# Nanobody design against an actinomycete adenylate kinase

Target, adenylate kinase from Actinomycetes: MALSLVVPIFGPPAAGKTTLTLRLGSASGRRVFRLREHVSKEVLAATATSSEQLGWIDEFTVAEALRSYFKAAHDDPDVHTVLLDNFPGSANQVDQLLTTLWMLTPTPHIEAIEVVTDVRTLKQRARNRKVCHRCERDPISDPRLPAIPSSDDPWQCAHCGSLLHPRRGDSPRLLKARMQRYHHTAAGIRAGFTDSGITVTQLDTTNTIDGAAELLAPLLISRSRSL

Starting nanobody (VHH): QVQLVESGGGSVQAGGSLRLSCAASGVLSGVVAMGWFRQAPGKQREFVAAIRTSDGRTYYADSVKGRFTITRDNAKNTMYLQMDSLKPEDTAVYYCNAKKLASAGGFEDYWGQGTQVTVSS

Structure prediction before any mutation:
């Protein structure tokens, strides 16, 4: 089986994009791309000091990470689907993704997903989201993946027992900055896809992220099989 | 539905230049990108260069950056690849490619028959 489906997933902060990709990405033949995992420690450290701690990464580094990742995914016979967690983040990143995928033969199908969530739910999820520094060994000590709390203690990691922490980017100040960036870039992201003939499917996660994953799963199966 | 015809291939000494052309015809609405791929004997087909039809933005494989230039004449529906400072490792069959929308998010690749480029040392 060859890479046949690419699923960019974007949306406002705290909308459940990482939870969605962790759940959907666990199926056989699926991989999850997270830009930060494909960028050097030095670049990550530089972006933390030169930005509002939003993790913005320069255009050249993004292009190289995409090229390297998708070449490896294309060459791997066990991979048929790649989900991109919280990517693209701008119209320029849409262009970089499309260019990378157009370098591949055959050109994979692209199913763009915009997660939509009401603002009250976003704020509640950001307040409650926790990370585990032990389970997620982030190169600059800024873990981003949602941890599962113990049933007995909401501040204890269910996997390793270590103390959980709030995610740094979910502070009220950084969340506001991340929302403003999303509001300024979202229309450009949508236009970048639609101008290239790619529809953007909106997926509402307001009720539950698990319910949204269940709605999306049949589409992903259908798209991967029809190719 | 899309027909692509390459021309301009041939033999040249290392350091020389060639210009490839790709004439596109047929139903061209929905073509979002055009480009060049190449295949050397015993190797997989590899990307060389592409141009996005909407705005003319260009993209190059690292191995050809600074030596090759892709351009497009929209009025003639013709794409060109200027190849300068040619090396023996550029020897390959060069294929014109067009990527056309087939459905929302789905693409069809169209190929020419290929044109031989041979660079002797």
């Amino acid at each position: 089986m060859a890479l046949s489906l690419v699923v960019p997933i974007f949306g406002p902060p705290a909308a459940g994009k990482t939870t969605l990709t962790l759940r959907l990405g666990s199926a056989s033949g699926r991989r999850v791309f997270r830009l930060r995992e494909h960028v050097s420690k030095e670049v990550l450290a530089a972006t933390a000091t030169s930005s509002e701690q939003l993790g913005w990464i320069d255009e050249f580094t993004v292009a190289e990470a995409l090229r390297s990742y998708f070449k490896a995914a294309h060459d791997d016979p066990d991979v048929h689907t790649v989900l991109l967690d919280n990517f693209p983040g701008s119209a320029n990143q849409v262009d970089q993704l499309l260019t990378t995928l157009w370098m591949l033969t055959p050109t994979p199908h692209i199913e763009a997903i915009e997660v939509v969530t009401d603002v009250r739910t976003l704020k509640q999820r950001a307040r409650n989201r926790k990370v585990c520094h032990r389970c997620e060994r982030d190169p600059i000590s800024d873990p981003r993946l949602p941890a599962i709390p113990s049933s007995d203690d909401p501040w204890q990691c269910a996997h390793c027992g270590s103390l959980l922490h709030p995610r740094r980017g979910d502070s009220p100040r950084l969340l506001k900055a991340r929302m403003q960036r999303y509001h300024h870039t979202a229309a450009g992201i949508r236009a970048g896809f639609t101008d290239s003939g790619i529809t953007v499917t909106q997926l509402d996660t307001t009720n539950t992220i698990d319910g949204a994953a269940e709605l999306l799963a049949p589409l992903l199966i259908s798209r991967s099989r029809s190719l | 539905q899309v027909q692509l015809v390459e021309s301009g291939g041939g033999s040249v000494q290392a350091g020389g230049s060639l210009r490839l052309s790709c004439a596109a015809s047929g139903v061209l609405s929905g073509v979002v990108a055009m480009g060049w791929f190449r295949q050397a004997p015993g190797k997989q087909r590899e990307f060389v260069a592409a141009i996005r039809t909407s705005d003319g933005r260009t993209y190059y494989a690292d191995s050809v950056k600074g030596r090759f230039t892709i351009t497009r004449d929209n009025a003639k529906n013709t794409m060109y690849l200027q190849m300068d400072s040619l090396k023996p490792e550029d020897t390959a069959v060069y294929y014109c490619n067009a990527k056309k929308l087939a459905s929302a998010g789905g693409f069809e690749d169209y190929w020419g028959q290929g044109t031989q480029v041979t660079v002797s040392s």

The site comprised a target helix bearing Asp95, Thr99, Trp102 and Met103, the following loop through Ile110, and a neighboring stretch around Gly197. Numbering is sequential along each chain, not an antibody scheme.

Initially, the binder's CDR1 lay against target Trp102, CDR2 reached Asp95 and Thr99, and CDR3 ran along the loop and Gly197. Binder framework residues Phe37, Phe47 and Trp111 covered target Met103 and Thr105. All structures and outcomes here were predicted rather than measured, and real binding may differ. Each design was built on and compared with the best so far, called the reference.

## 1. A33M

Binder Ala33, in CDR1, rested against target Trp102. With methionine there, computed binding went up, and this design became the reference. Met33 kept the contact, its longer side chain probably covering more of the indole ring. Elsewhere, binder Asp109 lost a hydrogen bond to target Thr107.

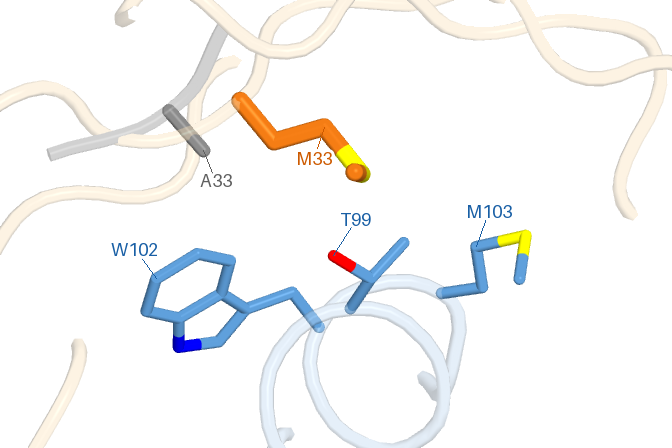
A33M, with the old side chain in gray, the new one in orange, and target Thr99, Trp102 and Met103 in blue. The close-ups each come from a single predicted structure, whose polar contacts are dashed; some don't hold up in repeat predictions, and the text doesn't count them.

## 2. R52Y and Y59H

In the reference's CDR2, Arg52 hydrogen-bonded to target Thr99, while Tyr59 lay against target Thr99 and Met103. The pair ranked far worse and was dropped. The binder could not be placed reliably, so lost charge and reduced helix coverage were only possible explanations.

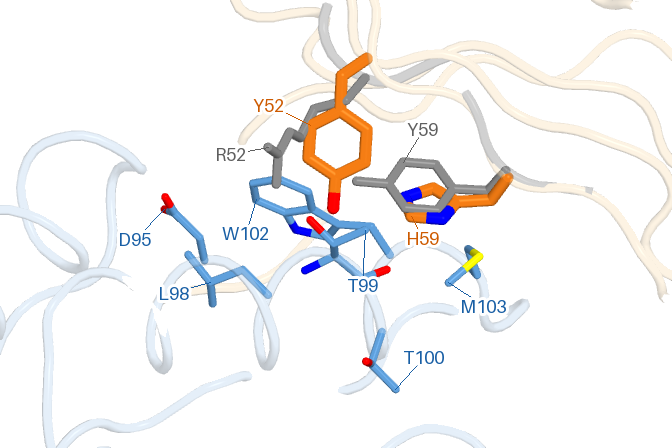
R52Y and Y59H overlaid on the reference pose, near target Asp95, Thr99, Trp102 and Met103.

## 3. T58I and L101R

Thr58 in CDR2 had no consistent target contact, and Leu101 in CDR3 touched target Gly197. The edits were predicted to be tolerated, without benefit, and the reference stood. Ile58 found no partner, Arg101 shifted to target Ser196, and binder Phe37 met target Met103. Apparently these small rearrangements mattered little.

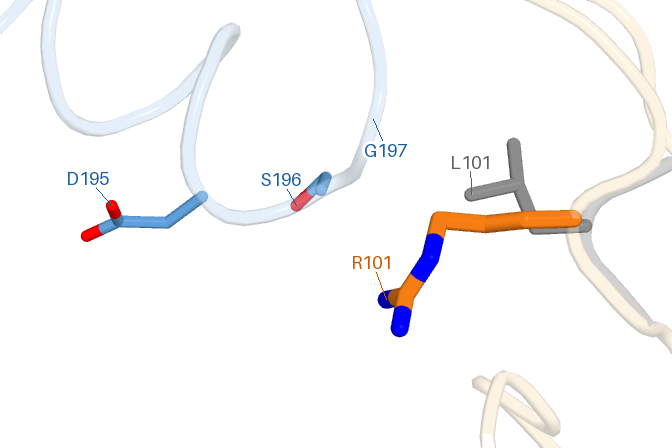
L101R beside target Asp195, Ser196 and Gly197.

## 4. M33F and R52K

Binder Met33 contacted target Trp102, and binder Arg52 bonded to target Thr99. The calculation favored the new pair, and both edits were carried forward. Phe33 spanned target Trp102 and Met103, while Lys52 formed a salt bridge with target Asp95 and leaned on Trp102. Binder Phe37 also reached target Met103. Broader hydrophobic coverage, charge pairing or both could explain the gain.

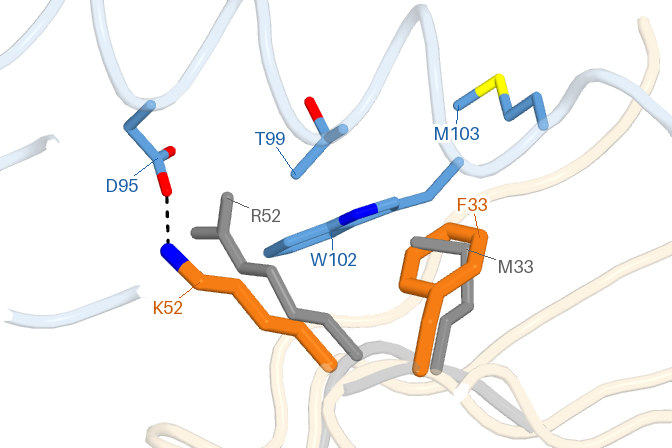
M33F and R52K with target Asp95, Thr99, Trp102 and Met103.

## 5. V31I and D109E

Val31 in CDR1 made no lasting contact, while Asp109 in CDR3 hydrogen-bonded to the backbone of target Thr107. Computed binding hardly moved, and neither edit was kept. Ile31 remained unengaged. The longer Glu109 preserved the bond, added one to target Thr105, and lay against Thr105 and Pro106. The contacts did not explain why no gain followed.

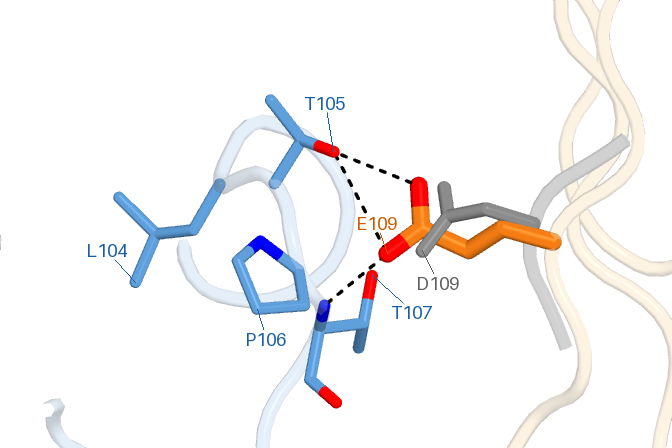
D109E along the target loop from Leu104 to Thr107.

## 6. S103N and G105A

In CDR3, Ser103 grazed target Gly197, and the Gly105 backbone hydrogen-bonded to target His109, Ile110 and Gly197. This design was predicted to bind worse and was set aside. Asn103 had no stable contact, and Ala105 retained only the bond to target Ile110. Glycine probably allowed a close backbone approach that a methyl group hindered, although S103N may have contributed.

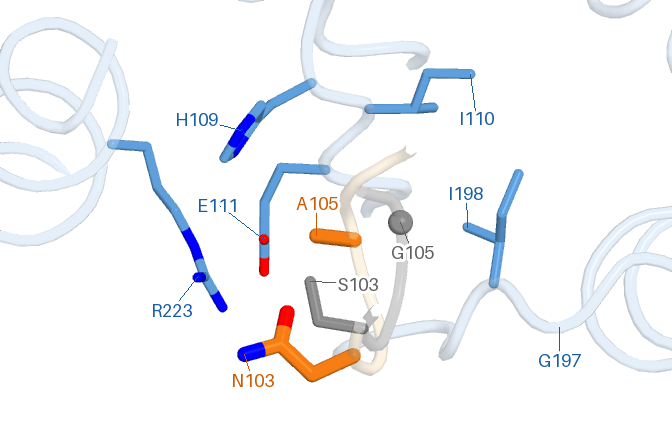
S103N and G105A near target His109, Ile110 and Gly197.

## 7. V32N and F107V

Val32 in CDR1 touched target Trp102, and Phe107 in CDR3 sat among target Trp102, Thr107 and Ile198. Computed binding went down sharply, leaving the reference unchanged. Asn32 only brushed target Ser196, and Val107 reached just Thr107 on the target. Both positions had let go of the tryptophan, suggesting a loss of hydrophobic packing that could not be assigned to either edit alone.

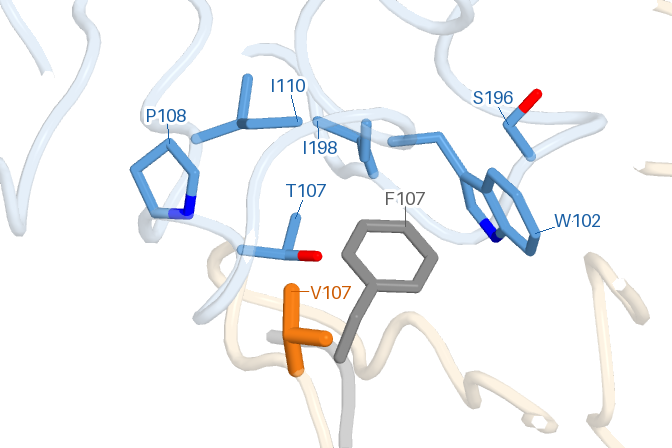
F107V among target Trp102, Thr107 and Ile198.

## 8. L101F and F107L

Binder Leu101 met target Gly197, while binder Phe107 bridged target Trp102, Thr107 and Ile198. The combination was strongly disfavored by the calculation and discarded. Phe101 spread across target Asp195 to Gly197, but Leu107 held only target Trp102. Binder Gly105 also lost its bonds to target His109 and Ile110, so the edits may have unseated part of CDR3.

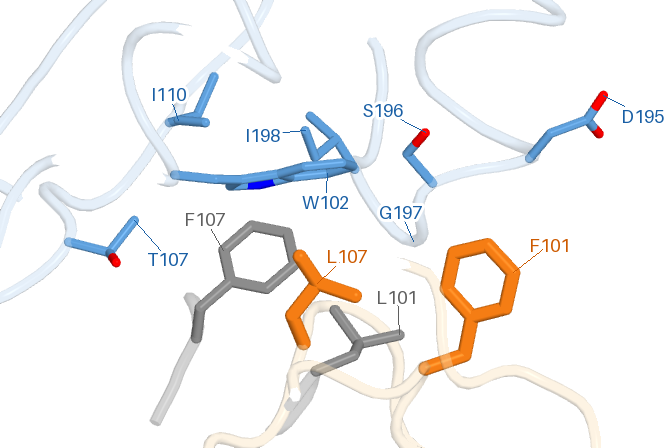
L101F and F107L with target Trp102, Thr107 and Asp195 to Ile198.

## 9. V32F and A104Y

Binder Val32 lay on target Trp102, and Ala104 in CDR3 skimmed target His109, Gly197 and Thr199. The design ranked far worse and was not retained. Phe32 still met the tryptophan, whereas Tyr104 had no regular partner. CDR3 contacts shifted, with binder Lys99 and Gly105 losing bonds to target Leu104 and His109, respectively. Either bulky ring might have displaced the loop, and new contacts elsewhere did not compensate.

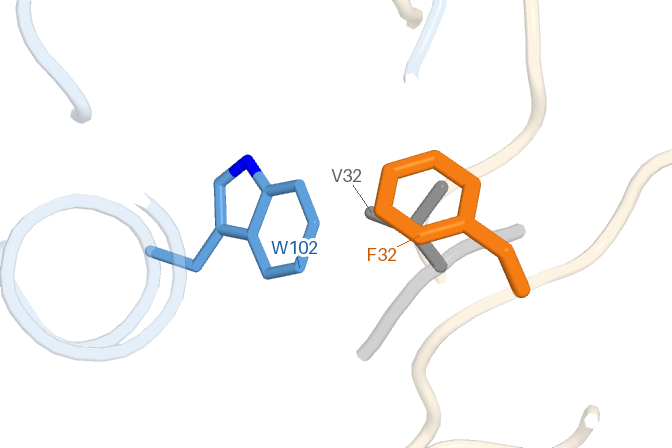
V32F next to target Trp102.

## 10. F33R and G106K

Binder Phe33 covered target Trp102 and Met103, and Gly106 in CDR3 lightly touched target His109. These edits were predicted to be damaging, so the reference stayed. Arg33 contacted target Trp102 and bonded to the Thr99 backbone but left Met103, while Lys106 added nothing. Binder Gly105 and Asp109 each lost a hydrogen bond. Placing charge on a hydrophobic patch was a plausible, though unisolated, cause.

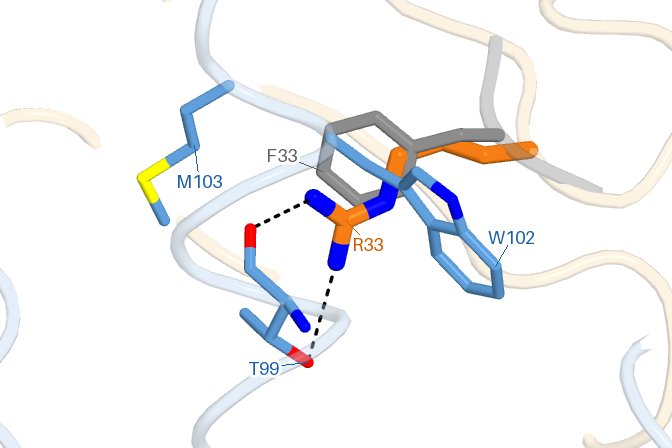
F33R facing target Thr99, Trp102 and Met103.

## 11. A104P and G106S

Binder Ala104 and Gly106 both made glancing contact with target His109, the alanine also with target Gly197 and Thr199. Predicted to bind better, this design became the reference. Pro104 kept the same light contacts, and Ser106 hydrogen-bonded to target His109. Binder Asp109 switched its bond from target Thr107 to Thr105. The serine's bond, stiffening of the loop by proline, or both may have helped.

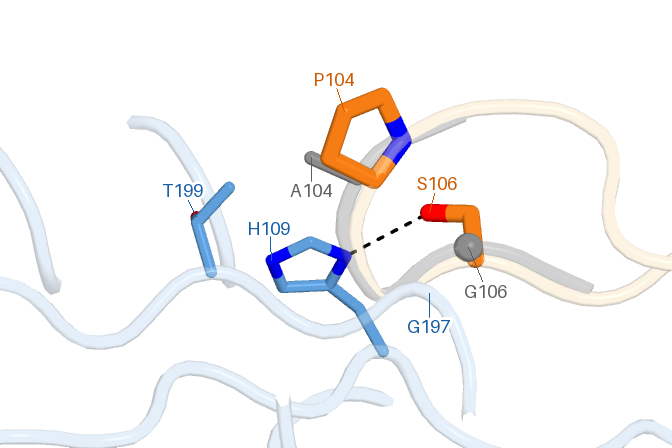
A104P and G106S beside target His109, Gly197 and Thr199.

## 12. V32G and D109M

Binder Val32 pressed on target Trp102, and binder Asp109 now bonded to target Thr105. A large fall in computed binding followed, and both edits were dropped. Gly32 lost contact, while Met109 lay against target Thr105 and Pro106 without a hydrogen bond. Binder Lys99 also lost its bond to target Thr107. Reduced packing and weaker polar anchoring were both likely contributors.

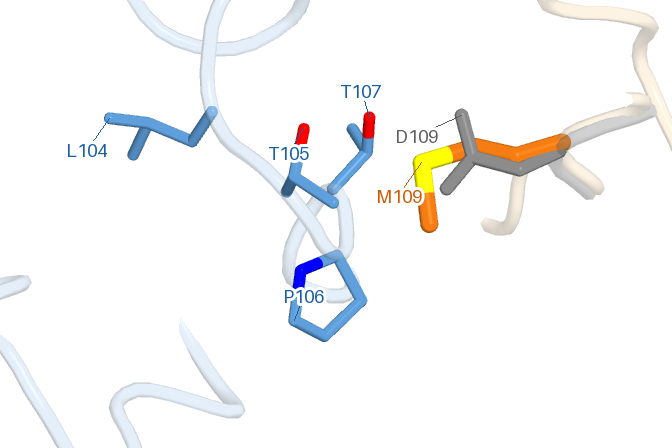
D109M alongside target Leu104 to Thr107.

## 13. R57N

Arg57 in CDR2 formed a salt bridge with target Asp95. The design ranked about level with the reference and was not adopted. Asn57 made no persistent contact, suggesting that the bridge was dispensable, perhaps because binder Lys52 already paired with the same aspartate.

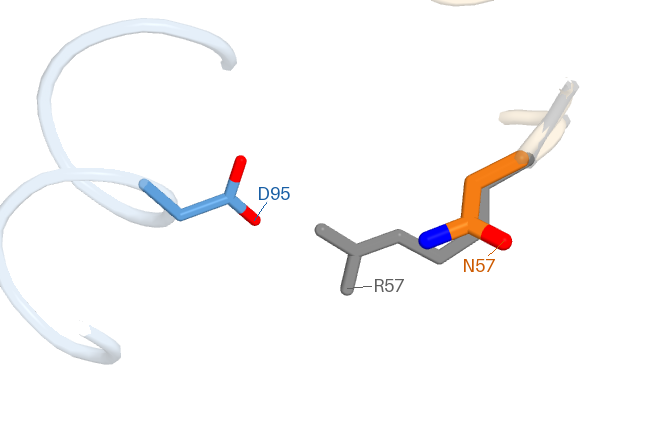
R57N near target Asp95.

## 14. F33R and F107R

Binder Phe33 lay over target Thr99, Trp102 and Met103, and binder Phe107 over target Trp102, Thr107 and Ile198. The calculation heavily disfavored the two arginines, and the reference remained. No dependable pose emerged from which to read contacts. Burying two charges where aromatic rings had been was presumably costly.

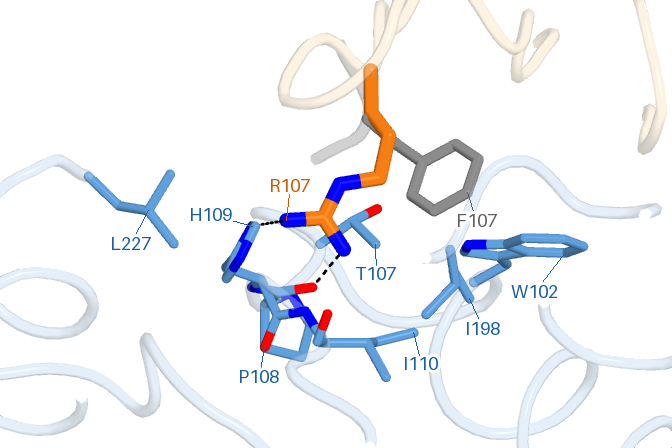
F107R with target Trp102, Thr107, Ile110 and Ile198.

## 15. L101R

Binder Leu101, resting on target Gly197, was this time edited alone. Computed binding was essentially unchanged, and leucine stayed. Arg101 contacted target Ser196 and Gly197 and bonded to the Asp195 backbone. The cost of ordering and desolvating a long charged side chain may have offset these additions.

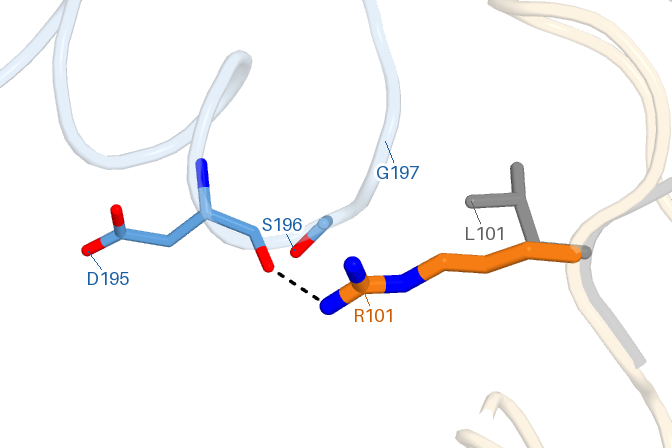
L101R against target Asp195, Ser196 and Gly197.

## 16. R57K and S106T

Binder Arg57 paired with target Asp95, and binder Ser106 bonded to target His109. Predicted to be tolerated but no better, the edits were not carried forward. Lys57 scarcely reached the aspartate, consistent with that bridge being optional. Thr106 kept the histidine bond, probably because it too offers a hydroxyl.

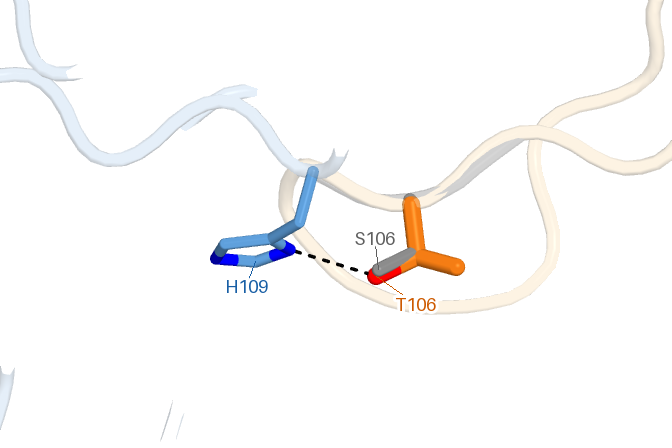
S106T beside target His109.

## 17. F107L

Binder Phe107 contacted target Trp102, Thr107 and Ile198. With this single edit, the design was predicted to bind far worse, and phenylalanine was retained. Leu107 touched only the tryptophan. Binder Phe33 lost target Thr99 and binder Asp109 lost its bond to target Thr105, although binder Asp62 gained a salt bridge with target Arg67. Hydrophobicity alone seemed insufficient without the ring's reach and flat shape.

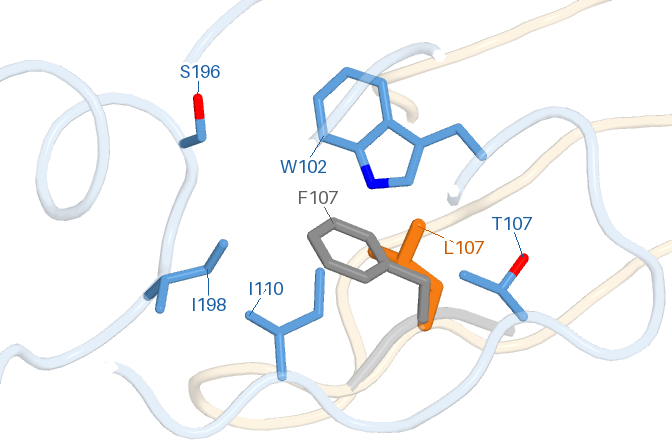
F107L amid target Trp102, Thr107, Ile110 and Ile198.

## The final design and what the target wants

Design 11 was the best overall. It carried A33F, R52K, A104P and G106S relative to the start, ranked far better than the starting design, and had a confidently predicted interface.

Final sequence: QVQLVESGGGSVQAGGSLRLSCAASGVLSGVVFMGWFRQAPGKQREFVAAIKTSDGRTYYADSVKGRFTITRDNAKNTMYLQMDSLKPEDTAVYYCNAKKLASPGSFEDYWGQGTQVTVSS

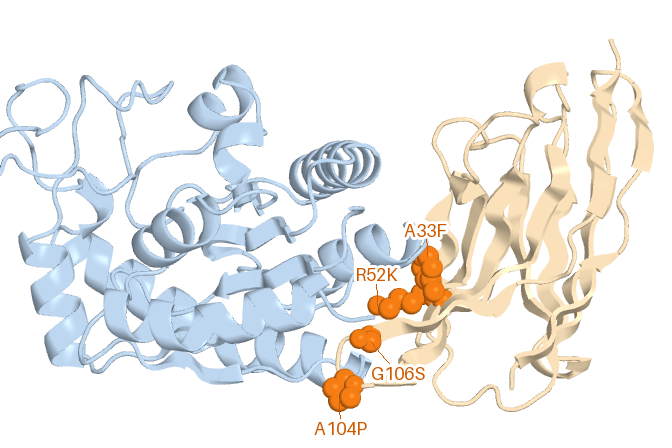
The final complex, with the target in pale blue, the binder in pale orange, and side chains differing from the start as orange spheres.

The predictions favored hydrophobic enclosure of target Trp102 and Met103. Binder Phe107 had the clearest support, since even leucine was very damaging by itself. At binder position 33, methionine outranked alanine, and phenylalanine with Lys52 ranked better still, whereas both designs containing Arg33 ranked lower. Binder Val32 also looked worth preserving: polar, larger and smaller replacements all ranked far worse, though always alongside another edit. The framework aromatics and binder Lys99 contacted this region too but were never varied.

Along the target loop, the calculation favored a close-fitting CDR3, with Gly105 for backbone hydrogen bonds and Pro104 together with a small hydroxyl side chain at 106 facing target His109. Either acidic residue was tolerated at binder position 109. In CDR2, the favored arrangement placed Lys52 by target Asp95 and Tyr59 over target Thr99 and Met103.

Binder positions 31, 57 and 58 accepted the edits tried without predicted gain, as position 101 accepted arginine. Overall, the predictions argued against shrinking or charging the side chains around target Trp102, or adding bulk that disturbs CDR3's backbone hydrogen bonds.